# Side-chain changes in a minibinder against an EthD family reductase

The binder covers a surface of an EthD family reductase from Actinomycetota that runs from a helix, across a long loop, to the start of a strand. Hydrophobic side chains lie there among glutamines, threonines and aspartates. The binder is a helical protein of 63 residues.

Target sequence: MAKGVFLAFSNAANDQVHEEYNEWYDNVHMKEVLALPGVISARRFKLANAQIMPGDDAGGRNYLALYEVEVENWEDLARVQQQGFADGNITINTDLLQLDPMVQTMVFEEITAETRG

Starting binder sequence: MSEKDRRLARRVGEELAEFFGPIMAKQFEEAVKSMLENGDFGDLTPDQKDLVRKLAKKILAED

In silico complex, binder last:
């Protein structure tokens, strides 16, 4: 078993729909991803109003979904995610989700874990 | 099917592959071809049809 995180960076389709985008993401999309094999938990974040490098903007993607995952191999996770999108089991609401720039995803394997104290 | 039509279908698939992976990309390439030949996207869900339409519109506007 390997542990890691699946990250999805995205934005609301336009300035008028942030609230609806976040409601859909929290109540529909995130739960669809959580239902995939190997996905353990989910947390969502908004880009903070100050960055270490002033003006950093996350490539125009204001929101991060972080999913903790445990898998036997990373190819299986990639396959179930790709299939979930293809089957329509993970929905993409094109009125709420920005398509340009498109969502960006990345998977990282955990190599070190430490807790303060 | 014209070369223009095949290029559109491939471009939709390429955009999707970058973000959602090759399975959805292939599915959508075939759906675009089906729409252009037969007037029917096939088995796509309503939100998937919307995504294909928006990507195709974007690509055609770039020409």
């Amino acid at each position: 078993m390997a542990k890691g995180v699946f990250l999805a960076f995205s934005n609301a389709a336009n300035d008028q729909v942030h609230e609806e985008y976040n409601e859909w993401y929290d109540n529909v999309h995130m739960k669809e991803v959580l239902a995939l094999p190997g996905v353990i938990s989910a947390r969502r974040f908004k880009l903070a109003n100050a960055q270490i490098m002033p003006g950093d903007d996350a490539g125009g993607r204001n929101y991060l979904a972080l999913y903790e995952v445990e898998v036997e191999n990373w190819e299986d996770l990639a396959r179930v995610q790709q299939q979930g999108f293809a089957d329509g089991n993970i929905t993409i609401n094109t009125d709420l989700l920005q398509l340009d720039p498109m969502v960006q995803t990345m998977v990282f394997e955990e190599i070190t874990a430490e807790t303060r104290g | 099917m014209s070369e223009k039509d095949r290029r559109l279908a491939r471009r939709v698939g390429e955009e999707l592959a970058e973000f959602f992976g090759p399975i959805m990309a292939k599915q959508f390439e075939e759906a675009v071809k089906s729409m252009l030949e037969n007037g029917d996207f096939g088995d796509l869900t309503p939100d998937q049809k919307d995504l294909v339409r928006k990507l195709a519109k974007k690509i055609l506007a770039e020409d």

All structures are computed, and each effect reflects how a prediction model rates the interface, with nothing measured. Every change is made in the binder, and each mutant is built on and compared with the working design, the best one so far.

## The second helix and the target's Gln82

The first mutant has methionine in place of Ile23, which rests against the target's Gln82. The change is predicted to be neutral and is not kept. Met23 only grazes Gln82, and other contacts shift, with losses at binder Phe20 and Pro22 and gains at Asp50 and Lys58. Close packing at position 23 appears dispensable.

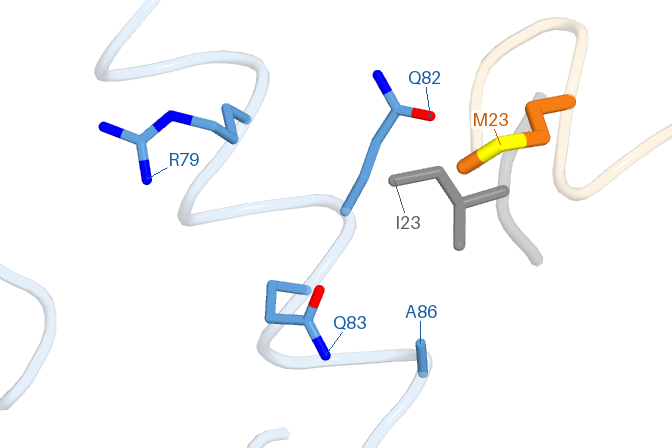
Methionine (orange) in place of Ile23 (gray), with target residues Arg79, Gln82, Gln83 and Ala86 in blue. Throughout, dashed lines are the polar contacts of just the one model drawn; some don't hold up in repeat predictions, and the text doesn't count them.

Next comes isoleucine in place of Pro22, which also lies against the target's Gln82. This mutant is a poorer predicted binder, and the model cannot place it reliably on the target. Proline often suits the first turn of a helix, so its loss may unsettle the start of the second helix.

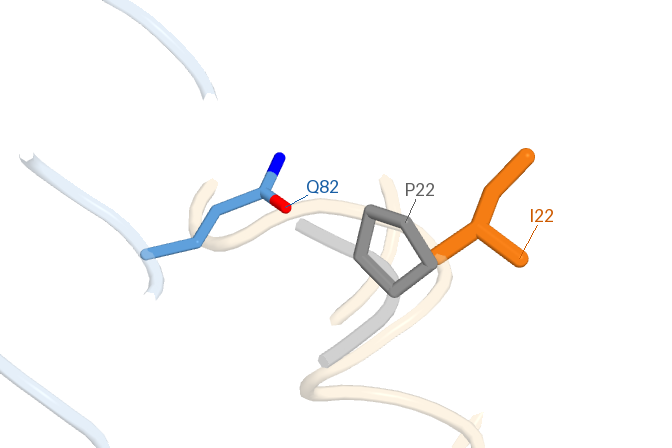
Isoleucine in place of Pro22, near the target's Gln82.

## The first and third helices along the target's loop

One mutant combines glutamate in place of Asp50 with arginine in place of Lys54. Asp50 only brushes the target's Thr94, whereas Lys54 hydrogen-bonds to the side chain and backbone of Thr94, lies against Thr94 and Leu99, and forms a salt bridge with Asp95. The predicted effect is negative, and the binding mode becomes uncertain. Both charges are conserved, which suggests that length or shape matters, although neither change can be singled out.

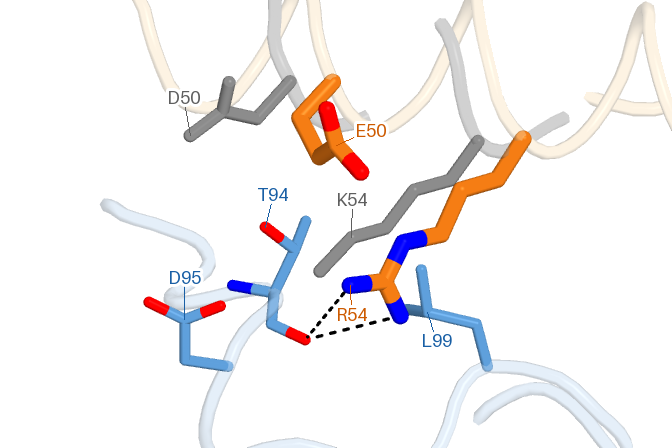
Arginine in place of Lys54 and glutamate in place of Asp50, with target Thr94, Asp95 and Leu99.

Leucine in place of Phe20 removes a ring that contacts the target's Phe85, Ile92, Met102 and Val103. The mutant scores level with the working design, which stays unchanged. Leu20 reaches only Phe85, but binder Phe28 and Gln48 now meet that residue too. Such rearrangement may offset the smaller side chain.

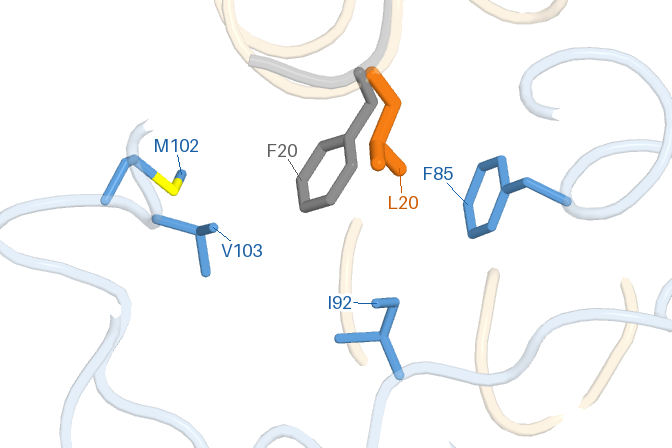
Leucine in place of Phe20, with target Phe85, Ile92, Met102 and Val103.

The following mutant carries isoleucine in place of Lys58 and arginine in place of Glu62. Lys58 makes marginal contact with the target's Asp100, and Glu62 has no stable partner. The result is a better predicted binder, and both changes enter the working design. Ile58 settles against the target's Leu99 and Asp100, while Arg62 forms a salt bridge with Asp100. Added nonpolar contact and a complementary charge could both contribute.

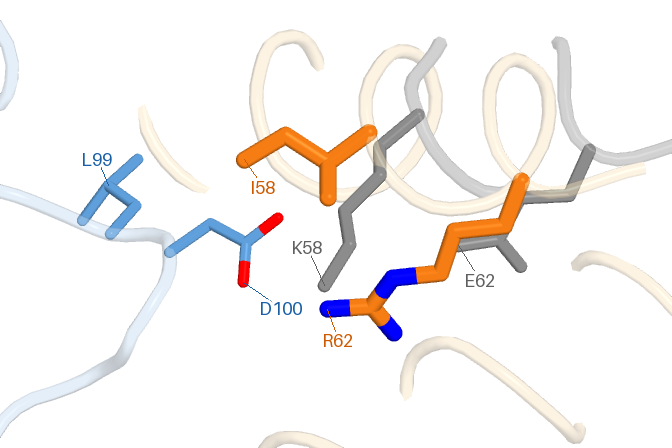
Isoleucine in place of Lys58 and arginine in place of Glu62, with target Leu99 and Asp100.

Asparagine in place of Lys54 alters the residue that engages the target's Thr94, Asp95 and Leu99. The change is predicted to be deleterious. Asn54 still touches Thr94 and Leu99 and hydrogen-bonds to the threonine side chain, but the backbone hydrogen bond and the Asp95 salt bridge disappear. A short, neutral amide probably cannot match the reach and charge of lysine.

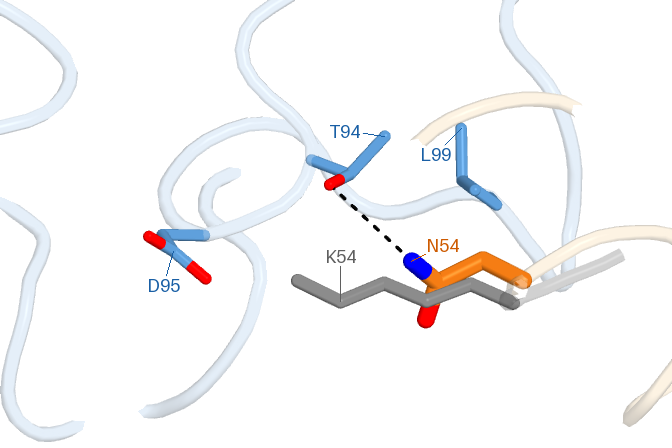
Asparagine in place of Lys54, with target Thr94, Asp95 and Leu99.

Leucine in place of Asp50 is then paired with alanine in place of Leu55. The original residues lightly touch the target's Thr94 and Met102, respectively. This mutant scores below the working design. Leu50 remains at the margin of Thr94, and Ala55 has no lasting contact with the target. These small differences do not readily explain the result.

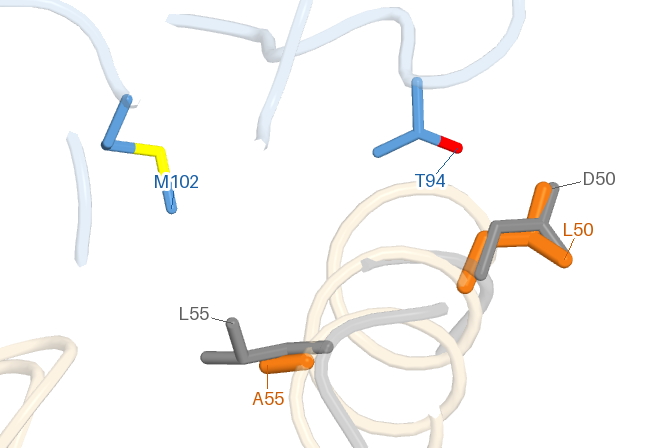
Leucine in place of Asp50 and alanine in place of Leu55, with target Thr94 and Met102.

Leucine in place of Phe20 returns, now with proline in place of Lys54. Phe20 lies on the target's hydrophobic patch around Phe85, and Lys54 bonds to Thr94 and Asp95. The predicted effect is strongly negative, and no dependable complex emerges. Because Leu20 alone is neutral in the starting design, proline is the likelier cause: it removes the lysine's polar contacts and tends to break a helix.

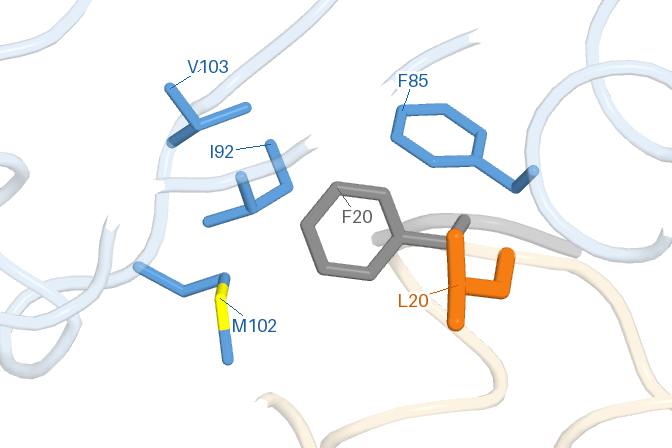
Leucine in place of Phe20, with target Phe85, Ile92, Met102 and Val103.

## Contacts from the target's helix to Met102

Isoleucine in place of Pro22, a neighbor of the target's Gln82, is now tested in the design containing Ile58 and Arg62. It again yields a poorer predicted binder. Ile22 makes no stable target contact, and binder Ile23 loses touch with the target's Gln83 and Ala86. This fits a role for proline in shaping the start of the helix.

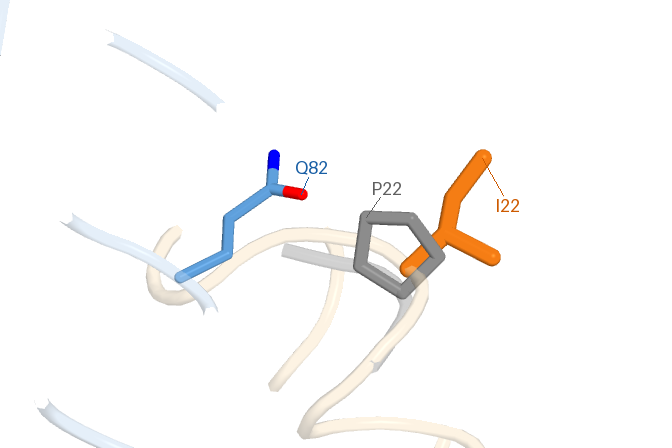
Isoleucine in place of Pro22, beside the target's Gln82.

Another mutant has tyrosine in place of Gln48 and phenylalanine in place of Leu51. Gln48 hydrogen-bonds to the target backbone at Phe85 and Ala86, and Leu51 nestles against Thr94 and Leu99. The mutant scores far below the working design, and its position on the target is unresolved. The aromatic rings may crowd a closely fitted region, but their separate effects are unknown.

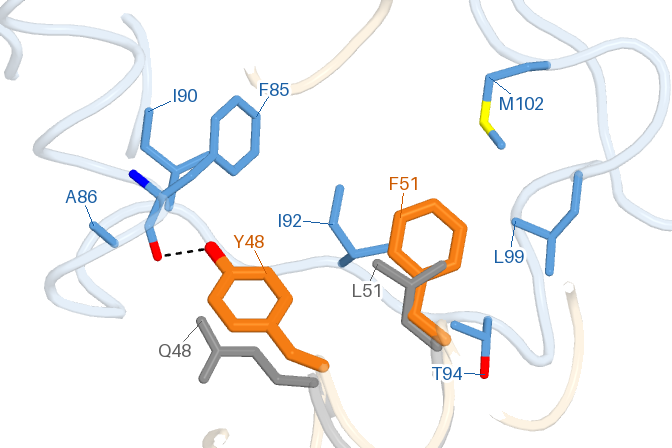
Tyrosine in place of Gln48 and phenylalanine in place of Leu51, with target residues including Phe85, Ala86, Thr94 and Leu99.

Lysine in place of Leu55 changes a residue that only skims the target's Met102. This is predicted to be beneficial, and Lys55 joins the working design. It hydrogen-bonds to the backbone of the target's Leu99, an interaction unavailable to a leucine side chain and a plausible source of the gain. The first helix also adjusts: binder Leu16 meets Met102 and Glu18 meets Gln104, while Phe20 leaves Met102 and Val103. Binder Glu15 comes near the like-charged Asp100 of the target.

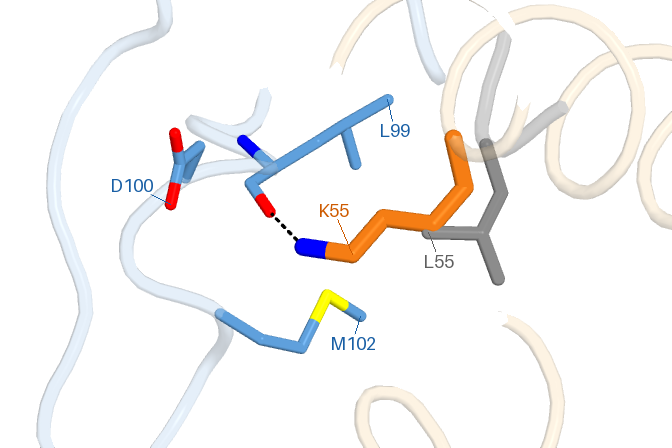
Lysine in place of Leu55, with target Leu99, Asp100 and Met102.

Tyrosine in place of Phe20 is combined with leucine in place of Arg62. Phe20 now contacts the target's Phe85 and Ile92, and Arg62 pairs with Asp100. The mutant is a much poorer predicted binder. Tyr20 touches Phe85 and Ala86 but not Ile92, and Leu62 scarcely reaches Asp100. The lost salt bridge and a hydroxyl added near a hydrophobic patch are both possible causes.

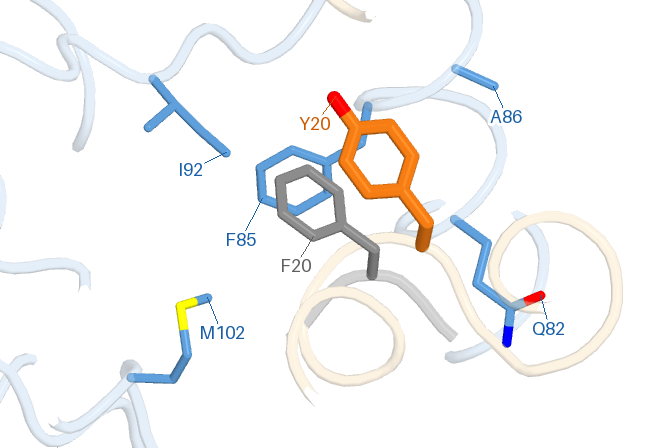
Tyrosine in place of Phe20, with target Gln82, Phe85, Ala86, Ile92 and Met102.

## The target's strand and hydrophobic patch

The next mutant has arginine in place of Glu18 and methionine in place of Phe19. Glu18 lies against the target's Gln104 and hydrogen-bonds with Thr105, while Phe19 contacts Phe85, Ile92, Met102, Val103 and Thr105. The predicted effect is negligible, and neither change is adopted. Arg18 hydrogen-bonds to Gln104, and Met19 keeps the phenylalanine's partners apart from Thr105. A flexible nonpolar chain seems able to cover the same patch.

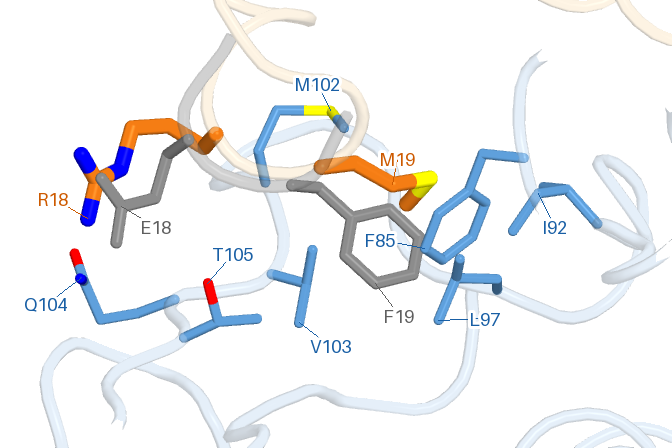
Methionine in place of Phe19 and arginine in place of Glu18, with target residues including Phe85, Ile92, Met102, Gln104 and Thr105.

Tyrosine in place of Leu16 is tested together with tyrosine in place of Asp47. Leu16 rests on the target's Met102, and Asp47 hydrogen-bonds to the backbone of Ile92. The pair is predicted to be strongly deleterious. Both interactions persist and Tyr47 adds contact with the target's Thr91, but binder Glu18 loses its contact with Gln104 and its backbone hydrogen bond to Thr105. Added bulk may displace the first helix, though the contacts do not fully explain so large a drop.

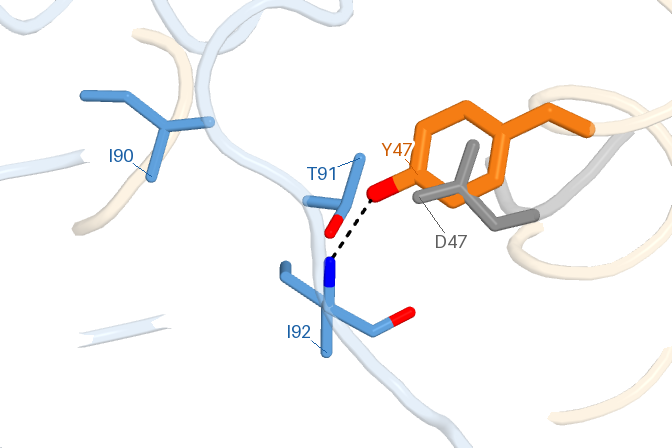
Tyrosine in place of Asp47, with target Ile90, Thr91 and Ile92.

Aspartate in place of Leu51 changes the side chain that sits against the target's Thr94 and Leu99. The predicted effect is large and negative, with no trustworthy arrangement of the complex. The likely reason is that aspartate gives up hydrophobic contact and brings a charge into nonpolar surroundings. It is also less favorable in a helix.

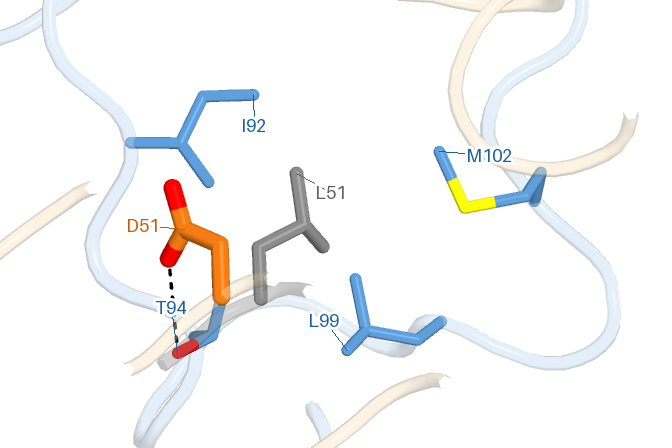
Aspartate in place of Leu51, with target Ile92, Thr94, Leu99 and Met102.

## The binder's loops and flanking helices

Lysine in place of Gly21 adds a side chain to the turn between the first and second helices, where glycine has only slight contact with the target's Gln82. The mutant scores below the working design. Lys21 lies against Gln82, but binder Glu18 loses contacts with Gln104 and Thr105, and Phe19 separates from Phe85. The turn may need the backbone freedom of glycine to position the first helix.

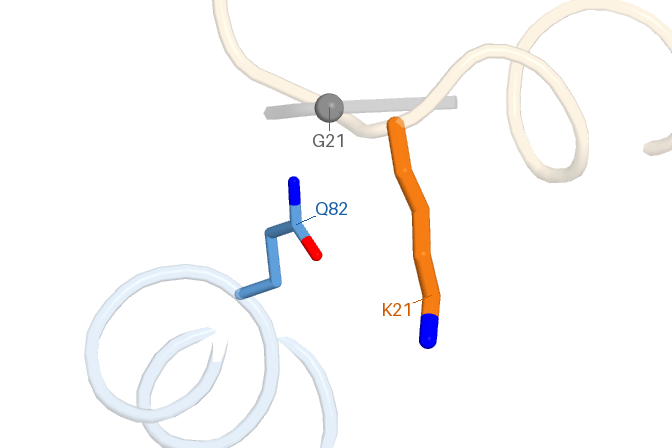
Lysine in place of Gly21, near the target's Gln82.

Valine in place of Phe19 shrinks the residue that spans the target's Phe85, Ile92, Met102, Val103 and Thr105. The change is predicted to be neutral and is not carried forward. Val19 retains Phe85, Met102 and Val103, while the hydrogen bonds from binder Asp47 to Ile92 and Gln48 to Phe85 lapse. As with methionine, nonpolar contact appears sufficient without a ring.

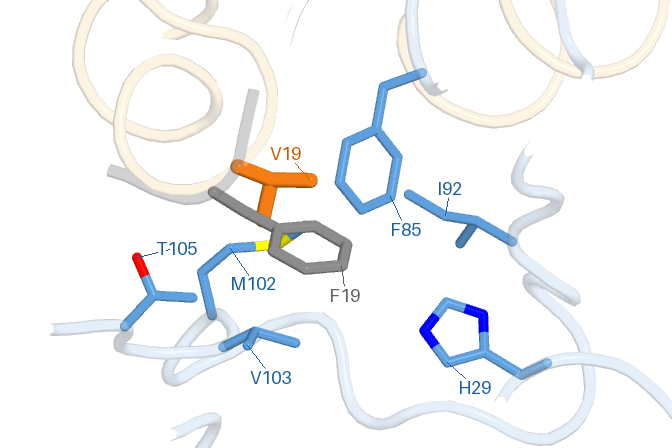
Valine in place of Phe19, with target His29, Phe85, Ile92, Met102, Val103 and Thr105.

Proline in place of Thr45 alters the loop before the third helix, at a position with no persistent target contact. The predicted effect is positive, and the working design takes up Pro45. The proline also stays clear of the target. Binder Met24 moves from Ala86 to Gln82 and Phe85, and Phe20 leaves Ile92. The benefit is presumably indirect, perhaps through a stiffer loop, and the contacts alone do not establish it.

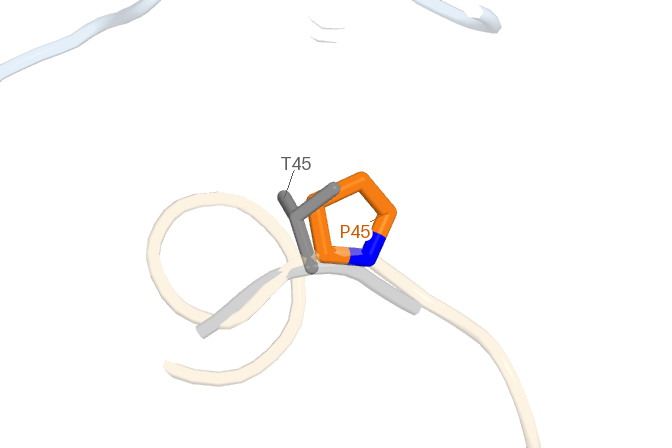
Proline in place of Thr45, with no target residue close enough to be drawn.

Leucine in place of Arg62, the salt-bridge partner of the target's Asp100, is now tested alone. The mutant is a poorer predicted binder. Leu62 has only glancing contact with Asp100, which supports a contribution from the charge pair. The drop is smaller than when Tyr20 accompanies it, suggesting that tyrosine carries its own cost, although the two working designs differ at position 45.

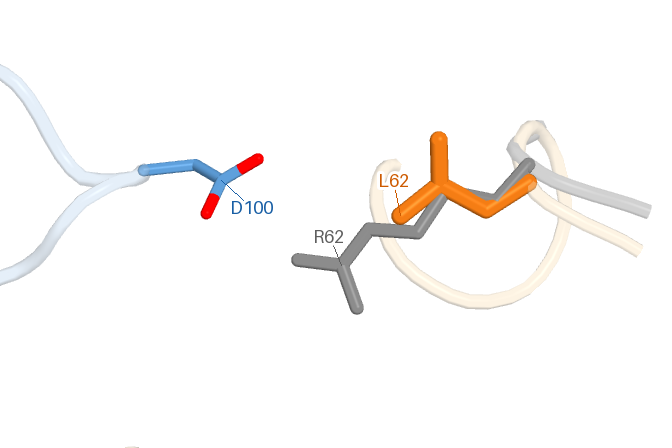
Leucine in place of Arg62, with the target's Asp100.

## What the predictions favor on this surface

The best design contains Pro45, Lys55, Ile58 and Arg62. It is a far better predicted binder than the starting design, and its interface is modelled with confidence.

Final binder sequence: MSEKDRRLARRVGEELAEFFGPIMAKQFEEAVKSMLENGDFGDLPPDQKDLVRKKAKIILARD

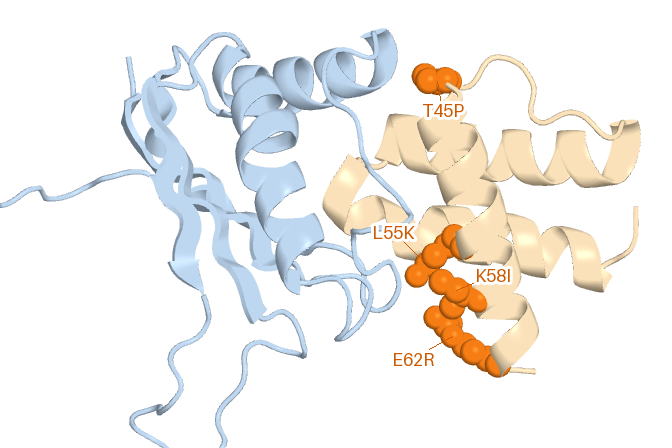
The whole final complex, with the target in pale blue, the binder in pale orange and side chains that differ from the start as orange spheres.

The predictions favor a third helix closely matched to the target's acidic loop. Leucine at binder position 51 supplies nonpolar contact with Thr94 and Leu99, and lysine at 54 reaches Thr94 and Asp95. Lysine at 55 bonds to the Leu99 backbone, and arginine at 62 pairs with Asp100. Isoleucine at 58 adds packing against Leu99, although its benefit is not isolated. Binder Asp47 and Gln48 supply hydrogen bonds to the target backbone, but these can lapse without a predicted penalty.

The target's patch of Phe85, Ile92, Met102 and Val103 is more permissive, accepting phenylalanine, methionine or valine at binder position 19 and phenylalanine or leucine at 20. Around the binder's turns, the predictions favor Gly21, Pro22 and Pro45, probably for their effects on backbone shape.

They disfavor aspartate at 51, a short neutral residue or proline at 54, and loss of the positive charge at 62. New aromatic side chains at 16, 20, 47, 48 and 51 also warrant caution, although each is tested only alongside another change.